Q: The target is a transglutaminase-like putative cysteine protease from Alphaproteobacteria: MQRSHARQHPVEDLPDDVLTYLLGSRYCDTQKLSDTAWSLFGNVPEGWARVQAIVDYVHNRITFGYGFARATRTASEAFQEQVGVCRDFAHLAVTLCRCMNIPARYCTGYLGDIGVPPVDAPMDFSAWFQVYLSGRWWTFDARHNLPRIGRILMATGRDATDVAMVTSFGPSCLTGFKVITDEVVPA

The starting design is a 65-residue minibinder: SDYIYYESTFRNDFLAPPGRTFTIIVVERFRVRRDGDLNAVIQAEAEKAFAEAEREVARRLAAGR

In silico complex, binder last:
Amino acid sequence: MQRSHARQHPVEDLPDDVLTYLLGSRYCDTQKLSDTAWSLFGNVPEGWARVQAIVDYVHNRITFGYGFARATRTASEAFQEQVGVCRDFAHLAVTLCRCMNIPARYCTGYLGDIGVPPVDAPMDFSAWFQVYLSGRWWTFDARHNLPRIGRILMATGRDATDVAMVTSFGPSCLTGFKVITDEVVPA
Amino acid sequence: SDYIYYESTFRNDFLAPPGRTFTIIVVERFRVRRDGDLNAVIQAEAEKAFAEAEREVARRLAAGR
Repeated sequence: MQRSHARQHPVEDLPDDVLTYLLGSRYCDTQKLSDTAWSLFGNVPEGWARVQAIVDYVHNRITFGYGFARATRTASEAFQEQVGVCRDFAHLAVTLCRCMNIPARYCTGYLGDIGVPPVDAPMDFSAWFQVYLSGRWWTFDARHNLPRIGRILMATGRDATDVAMVTSFGPSCLTGFKVITDEVVPA
Repeated sequence: SDYIYYESTFRNDFLAPPGRTFTIIVVERFRVRRDGDLNAVIQAEAEKAFAEAEREVARRLAAGR
């Protein structure tokens, strides 16, 4: 199925365990951005196109820098201040989606290079988001928009408040991750 | 053919206190429809490779290796 065919559900058709991802949260302050979101995206066709427009908007709105990190920044503050780290991109994108009645959830995990040919990118613990369209969760990342980035999903939640690093098998943790993907001929 | 065939090599580096490190290489072969979502499939394969790598680290820690 092409990603561009994924459609937004009417709210009444959403599964119960998805409905929580329409609601504002500590860092996803939908109340403060609802009028802004509808002004920006109300005339964009709903579904995949609207989510992509939100992603493109957030990507261009926020200037990334590790020196801008602030654990207390909300989506509306990121919108106003226009600086942040991956969590801020994710929180703003999630918030704008929720304002438009698109279920969205905050994701955290590790990023690596999965490109063909390989793209050597640093392994980072990072944040991105997912949206619920056509009965499934789809991954988006307003900070990164490259088709070759591999992701190890560690946790999802309403926003960064819910997400904790889960260390499997006691104290061991992932410190590096790299993917090389090649097209091959069938054996 | 309706499919394109891929091979992904997943390198997973771990730290287990008190300073032990492990590198686990997992190779997966898979196919994706030509109109399919390659990134979604690679993501699913990466999650599988990570889970397998975690199990291998656990086996080595239990064995003292």

Where do they meet?

A: The binder's first strand pairs, backbone to backbone, with target residues C173 to V184. Its helix lies against a largely hydrophobic surface that includes target I152, M154 and F177. Every residue numbered above 65 is the target's. Each verdict on binding is a prediction drawn from a modelled interface, so neither structures nor outcomes are measured.

Q: If S8->Q goes into the binder's first strand, is the complex more or less stable?

A: More stable, by prediction. Serine hydrogen-bonds to target T181. Glutamine keeps that bond and also rests against V179 and T181, so its extra reach may be what helps. Elsewhere, binder F14 gains contact with F169 and N39 bonds to the G150 backbone, while Q43 lets go of R151. This becomes the working design.

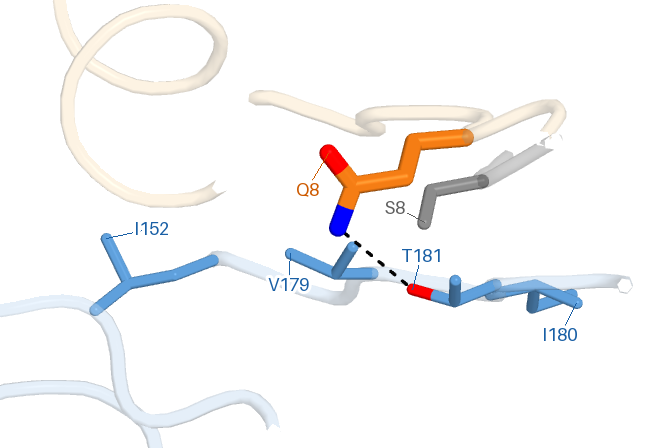
S8->Q beside target V179 and T181, with the old side chain gray, the new one orange and target residues blue. The close-ups each come from a single predicted structure, whose polar contacts are dashed; the discussion ignores those that don't recur across predictions.

Q: Does E7->K, next door, favour binding or disfavour it?

A: Neither, the prediction suggests. Lysine removes a like-charge pairing with target D182 and keeps the backbone hydrogen bond to it. That repulsion apparently costs little, and the working design keeps E7.

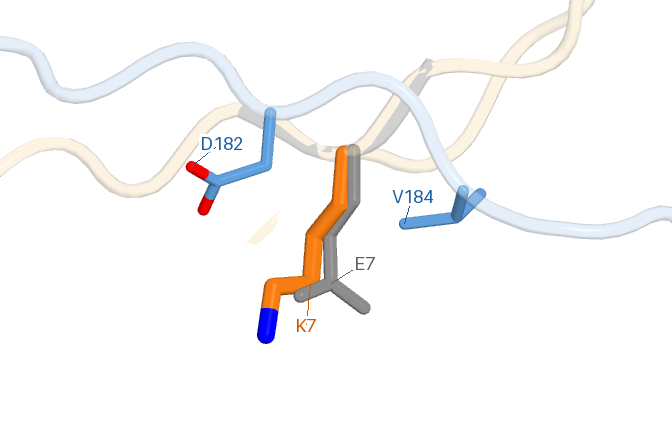
E7->K with target D182 and V184.

Q: What happens to binding when the first strand carries F14->H?

A: It is predicted to deteriorate sharply. Phenylalanine lies against target F169 and L174, whereas the histidine variant cannot be placed reliably. A smaller, polar ring presumably suits these oily neighbours poorly. F14 stays.

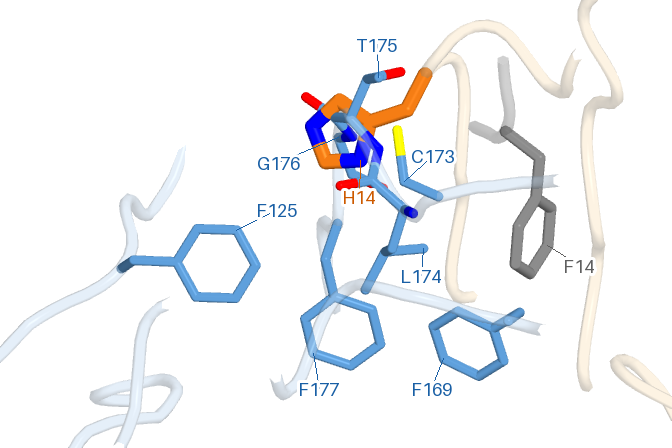
F14->H overlaid on the earlier pose, near target F169, L174 and F177.

Q: With Y5->S and A16->D in the strand, plus I42->L and A46->I in the helix, is the complex more or less stable?

A: Less stable, as modelled. S5 keeps the backbone bond to target V184 but loses tyrosine's packing against V184 and P186. D16 still touches S172. L42 has no lasting contact where isoleucine meets G150 and I152, and position 46 trades I152 for M154. New contacts elsewhere, including a bond from binder E54 to S168, evidently do not compensate. No single replacement can be blamed, and none is kept.

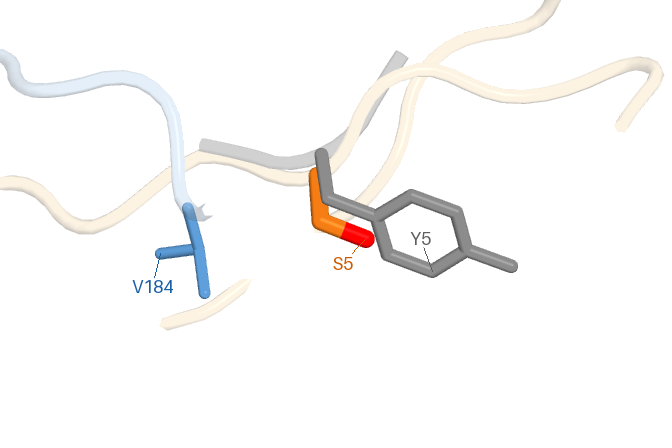
Y5->S at target V184, with the old binder overlaid on the new pose.

Q: Does Y6->H, in the first strand, favour or disfavour binding?

A: It heavily disfavours it in the prediction. Tyrosine leans on target E183, and with histidine no dependable arrangement emerges. The larger ring may supply needed packing, though that contact alone hardly explains such a loss. Y6 remains.

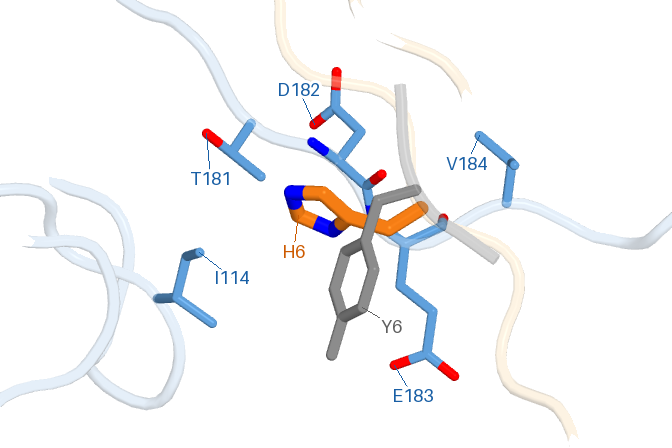
Y6->H overlaid on the earlier pose, near target I114, T181 and E183.

Q: What happens to binding with Y6->N and F14->H in the first strand, R29->F in the second and N39->W in the helix?

A: It is expected to deteriorate greatly, and the set is dropped. In the working design, Y6 meets target E183, F14 meets F169 and L174, N39 bonds to G150, and R29 has no consistent partner. The variant's placement is too uncertain to compare. F14->H is damaging alone, so this round says little about the others.

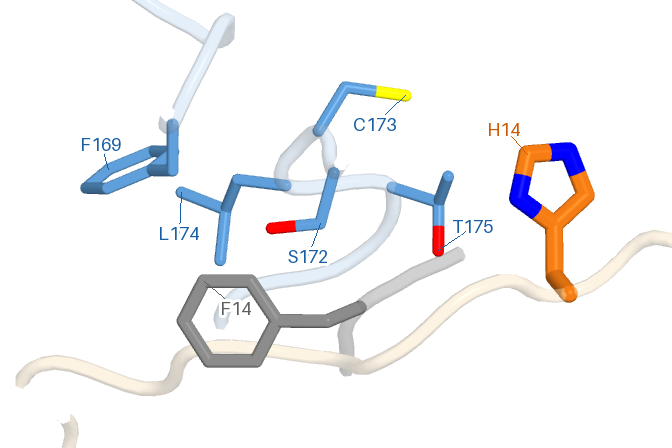
F14->H from this set, overlaid on the earlier pose near target F169, S172 and L174.

Q: Would L15->M, late in the first strand, make the complex more or less stable?

A: About equally stable, as computed. Either residue bonds to target C173 through its backbone, which may be why the swap matters little. Binder P17 loses touch with P171, and L15 stays.

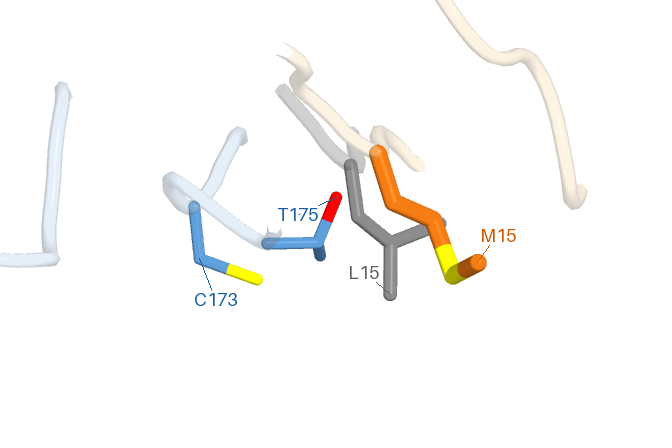
L15->M with target C173 and T175.

Q: Does E7->N favour binding or disfavour it?

A: It is predicted to disfavour it strongly. Glutamate pairs with the backbone of target D182, while the asparagine variant finds no convincing fit. Lost negative charge is an unlikely cause, since lysine is tolerated. Asparagine is a poorer strand former and may disturb the pairing. It is not kept.

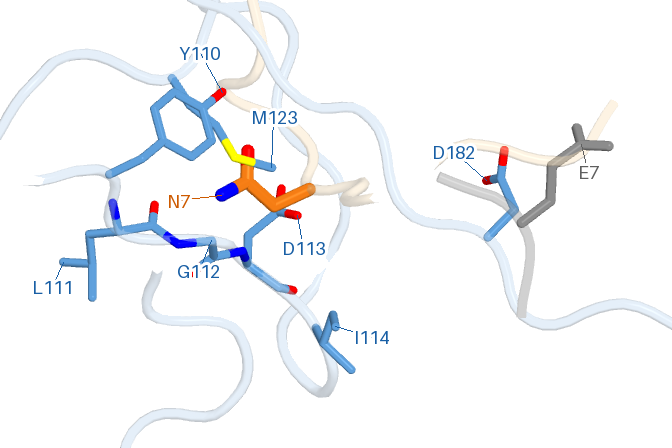
E7->N overlaid on the earlier pose, near target D113, I114 and D182.

Q: What happens to binding when the first strand carries Y6->K, E7->R, R11->F and L15->Y?

A: Predicted binding falls steeply. Beforehand, Y6 touches target E183, while positions 7, 11 and 15 make backbone bonds to D182, K178 and C173. Afterwards there is no trustworthy structure to read. Losing Y6 is a suspect, given the histidine result, but this round does not isolate it. The working design is unchanged.

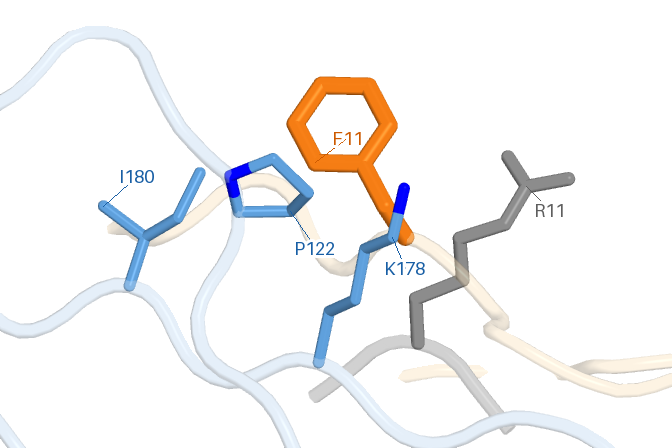
R11->F overlaid on the earlier pose, near target P122, K178 and I180.

Q: If N12->L goes into that strand, is the complex more or less stable?

A: More stable, the prediction says. Asparagine touches target F177, and leucine reaches both F177 and L174. A nonpolar side chain plausibly matches this hydrophobic patch better than an amide does. Binder F14 also picks up S172, and F50 picks up F169. L12 joins the working design.

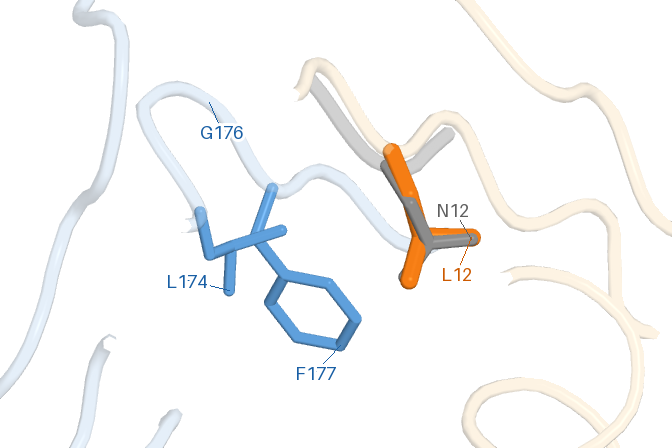
N12->L with target L174, G176 and F177.

Q: Does the neighbouring R11->E favour binding or disfavour it?

A: It disfavours it, as modelled. Glutamate might seem a natural partner for target K178, but it only keeps arginine's backbone bond, and no salt bridge appears. Binder F14 slips away from S172. These contacts do not clearly explain the loss. R11 stays.

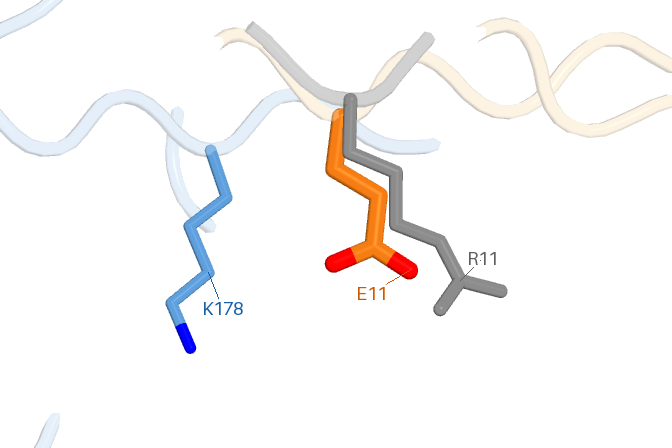
R11->E with target K178.

Q: What happens to binding with I4->T, E7->K and F10->L in the strand, and N39->Q in the helix?

A: It is expected to improve. T4 still touches target E183, K7 still pairs with D182, and L10 still meets F177 and V179. Where N39 bonds to the G150 backbone, the longer Q39 also bonds to the R151 backbone and nestles against that residue. Some packing is lost, between binder Q8 and T181 and between I42 and G150. Glutamine's reach may contribute, but the credit belongs to the set, and all four are carried forward.

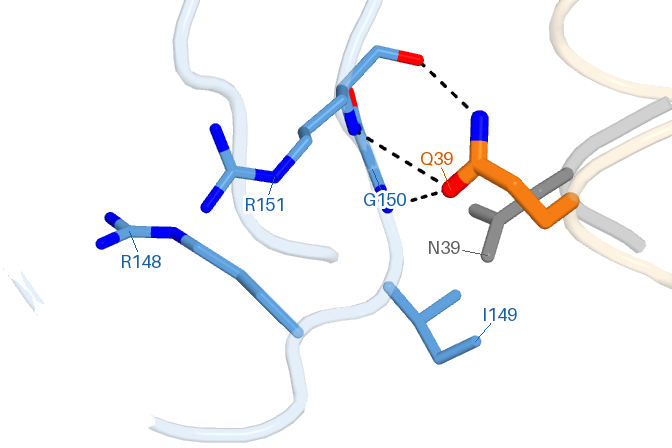
N39->Q with target I149, G150 and R151.

Q: Would F30->W, in the second strand, leave the complex more or less stable?

A: About equally stable, by prediction. Phenylalanine only grazes target T181, while the larger tryptophan settles against it, and binder Y6 gains contact with D182. More contact with these polar residues seems to bring little, so F30 stays.

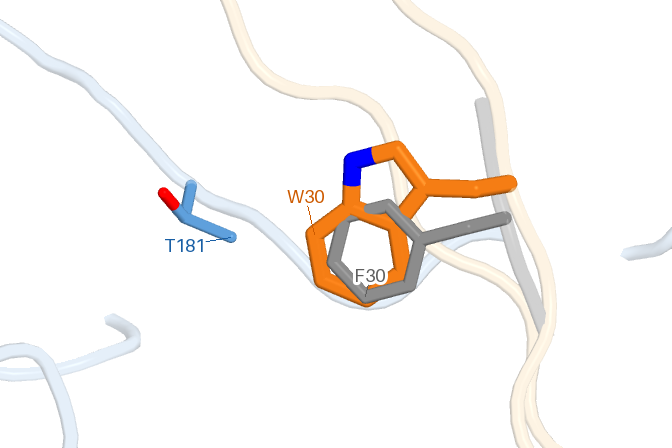
F30->W with target T181.

Q: Does Y5->L, early in the first strand, favour or disfavour binding?

A: Neither, it seems from the prediction. Leucine keeps the backbone bond and packing with target V184 but loses P186, while binder Q8 and I42 gain contact with T181. An aromatic ring looks dispensable here, though the working design retains Y5.

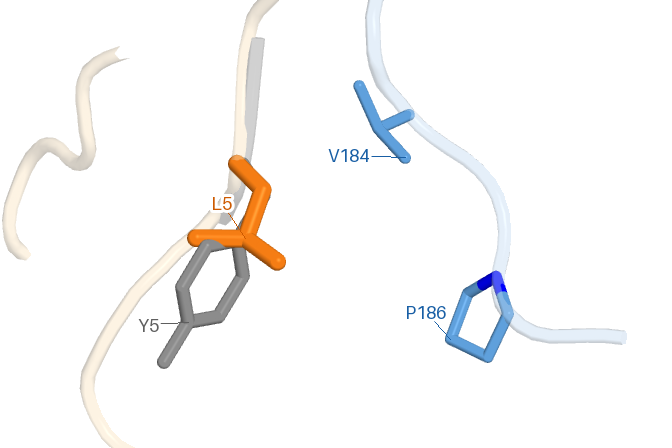
Y5->L with target V184 and P186.

Q: What happens to binding when the helix carries A46->F?

A: Computed binding improves, and F46 is kept. Alanine touches only target I152, whereas phenylalanine spans I152, M154, F177 and V179, probably filling hydrophobic space that a methyl group leaves open. Binder I42 gains G150 and T181, and V57 gains F169. In exchange, Q8 loses its bond to T181, L10 leaves V179 and F50 leaves M154. The earlier isoleucine here reaches only M154, but comes with other replacements, so the comparison is imperfect.

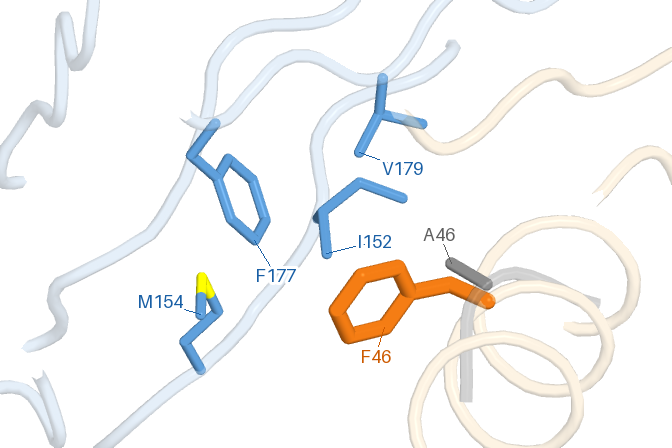
A46->F with target I152, M154, F177 and V179.

Q: Which design comes out best overall?

A: The one carrying I4->T, E7->K, S8->Q, F10->L, N12->L, N39->Q and A46->F. It is predicted to bind far better than the start, with a confidently modelled interface. Its sequence is: SDYTYYKQTLRLDFLAPPGRTFTIIVVERFRVRRDGDLQAVIQAEFEKAFAEAEREVARRLAAGR

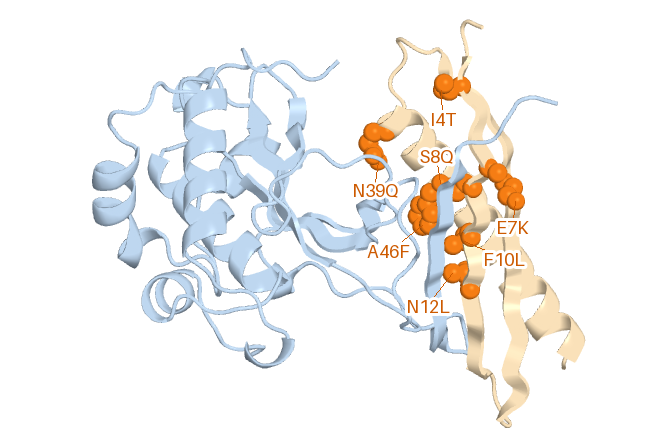
The final complex, with the target pale blue, the binder pale orange and side chains that differ from the start as orange spheres.

Q: What does this target want from a binder?

A: The predictions favour a strand paired along target C173 to V184, with hydrophobic side chains covering the adjoining surface. That means leucine at binder position 12 against L174 and F177, phenylalanine at 14 against F169 and L174, and phenylalanine at helix position 46 among I152, M154, F177 and V179. They also favour tyrosine at 6 and glutamine at 8. Glutamine at 39 reaches the target's loop backbone, though its support comes only from a combined change.

They argue against histidine at 6 or 14, asparagine at 7 and glutamate at 11. Simply placing an opposite charge beside target D182 or K178 brings no predicted gain, so preserving the strand pairing and filling the hydrophobic surface look like the better priorities.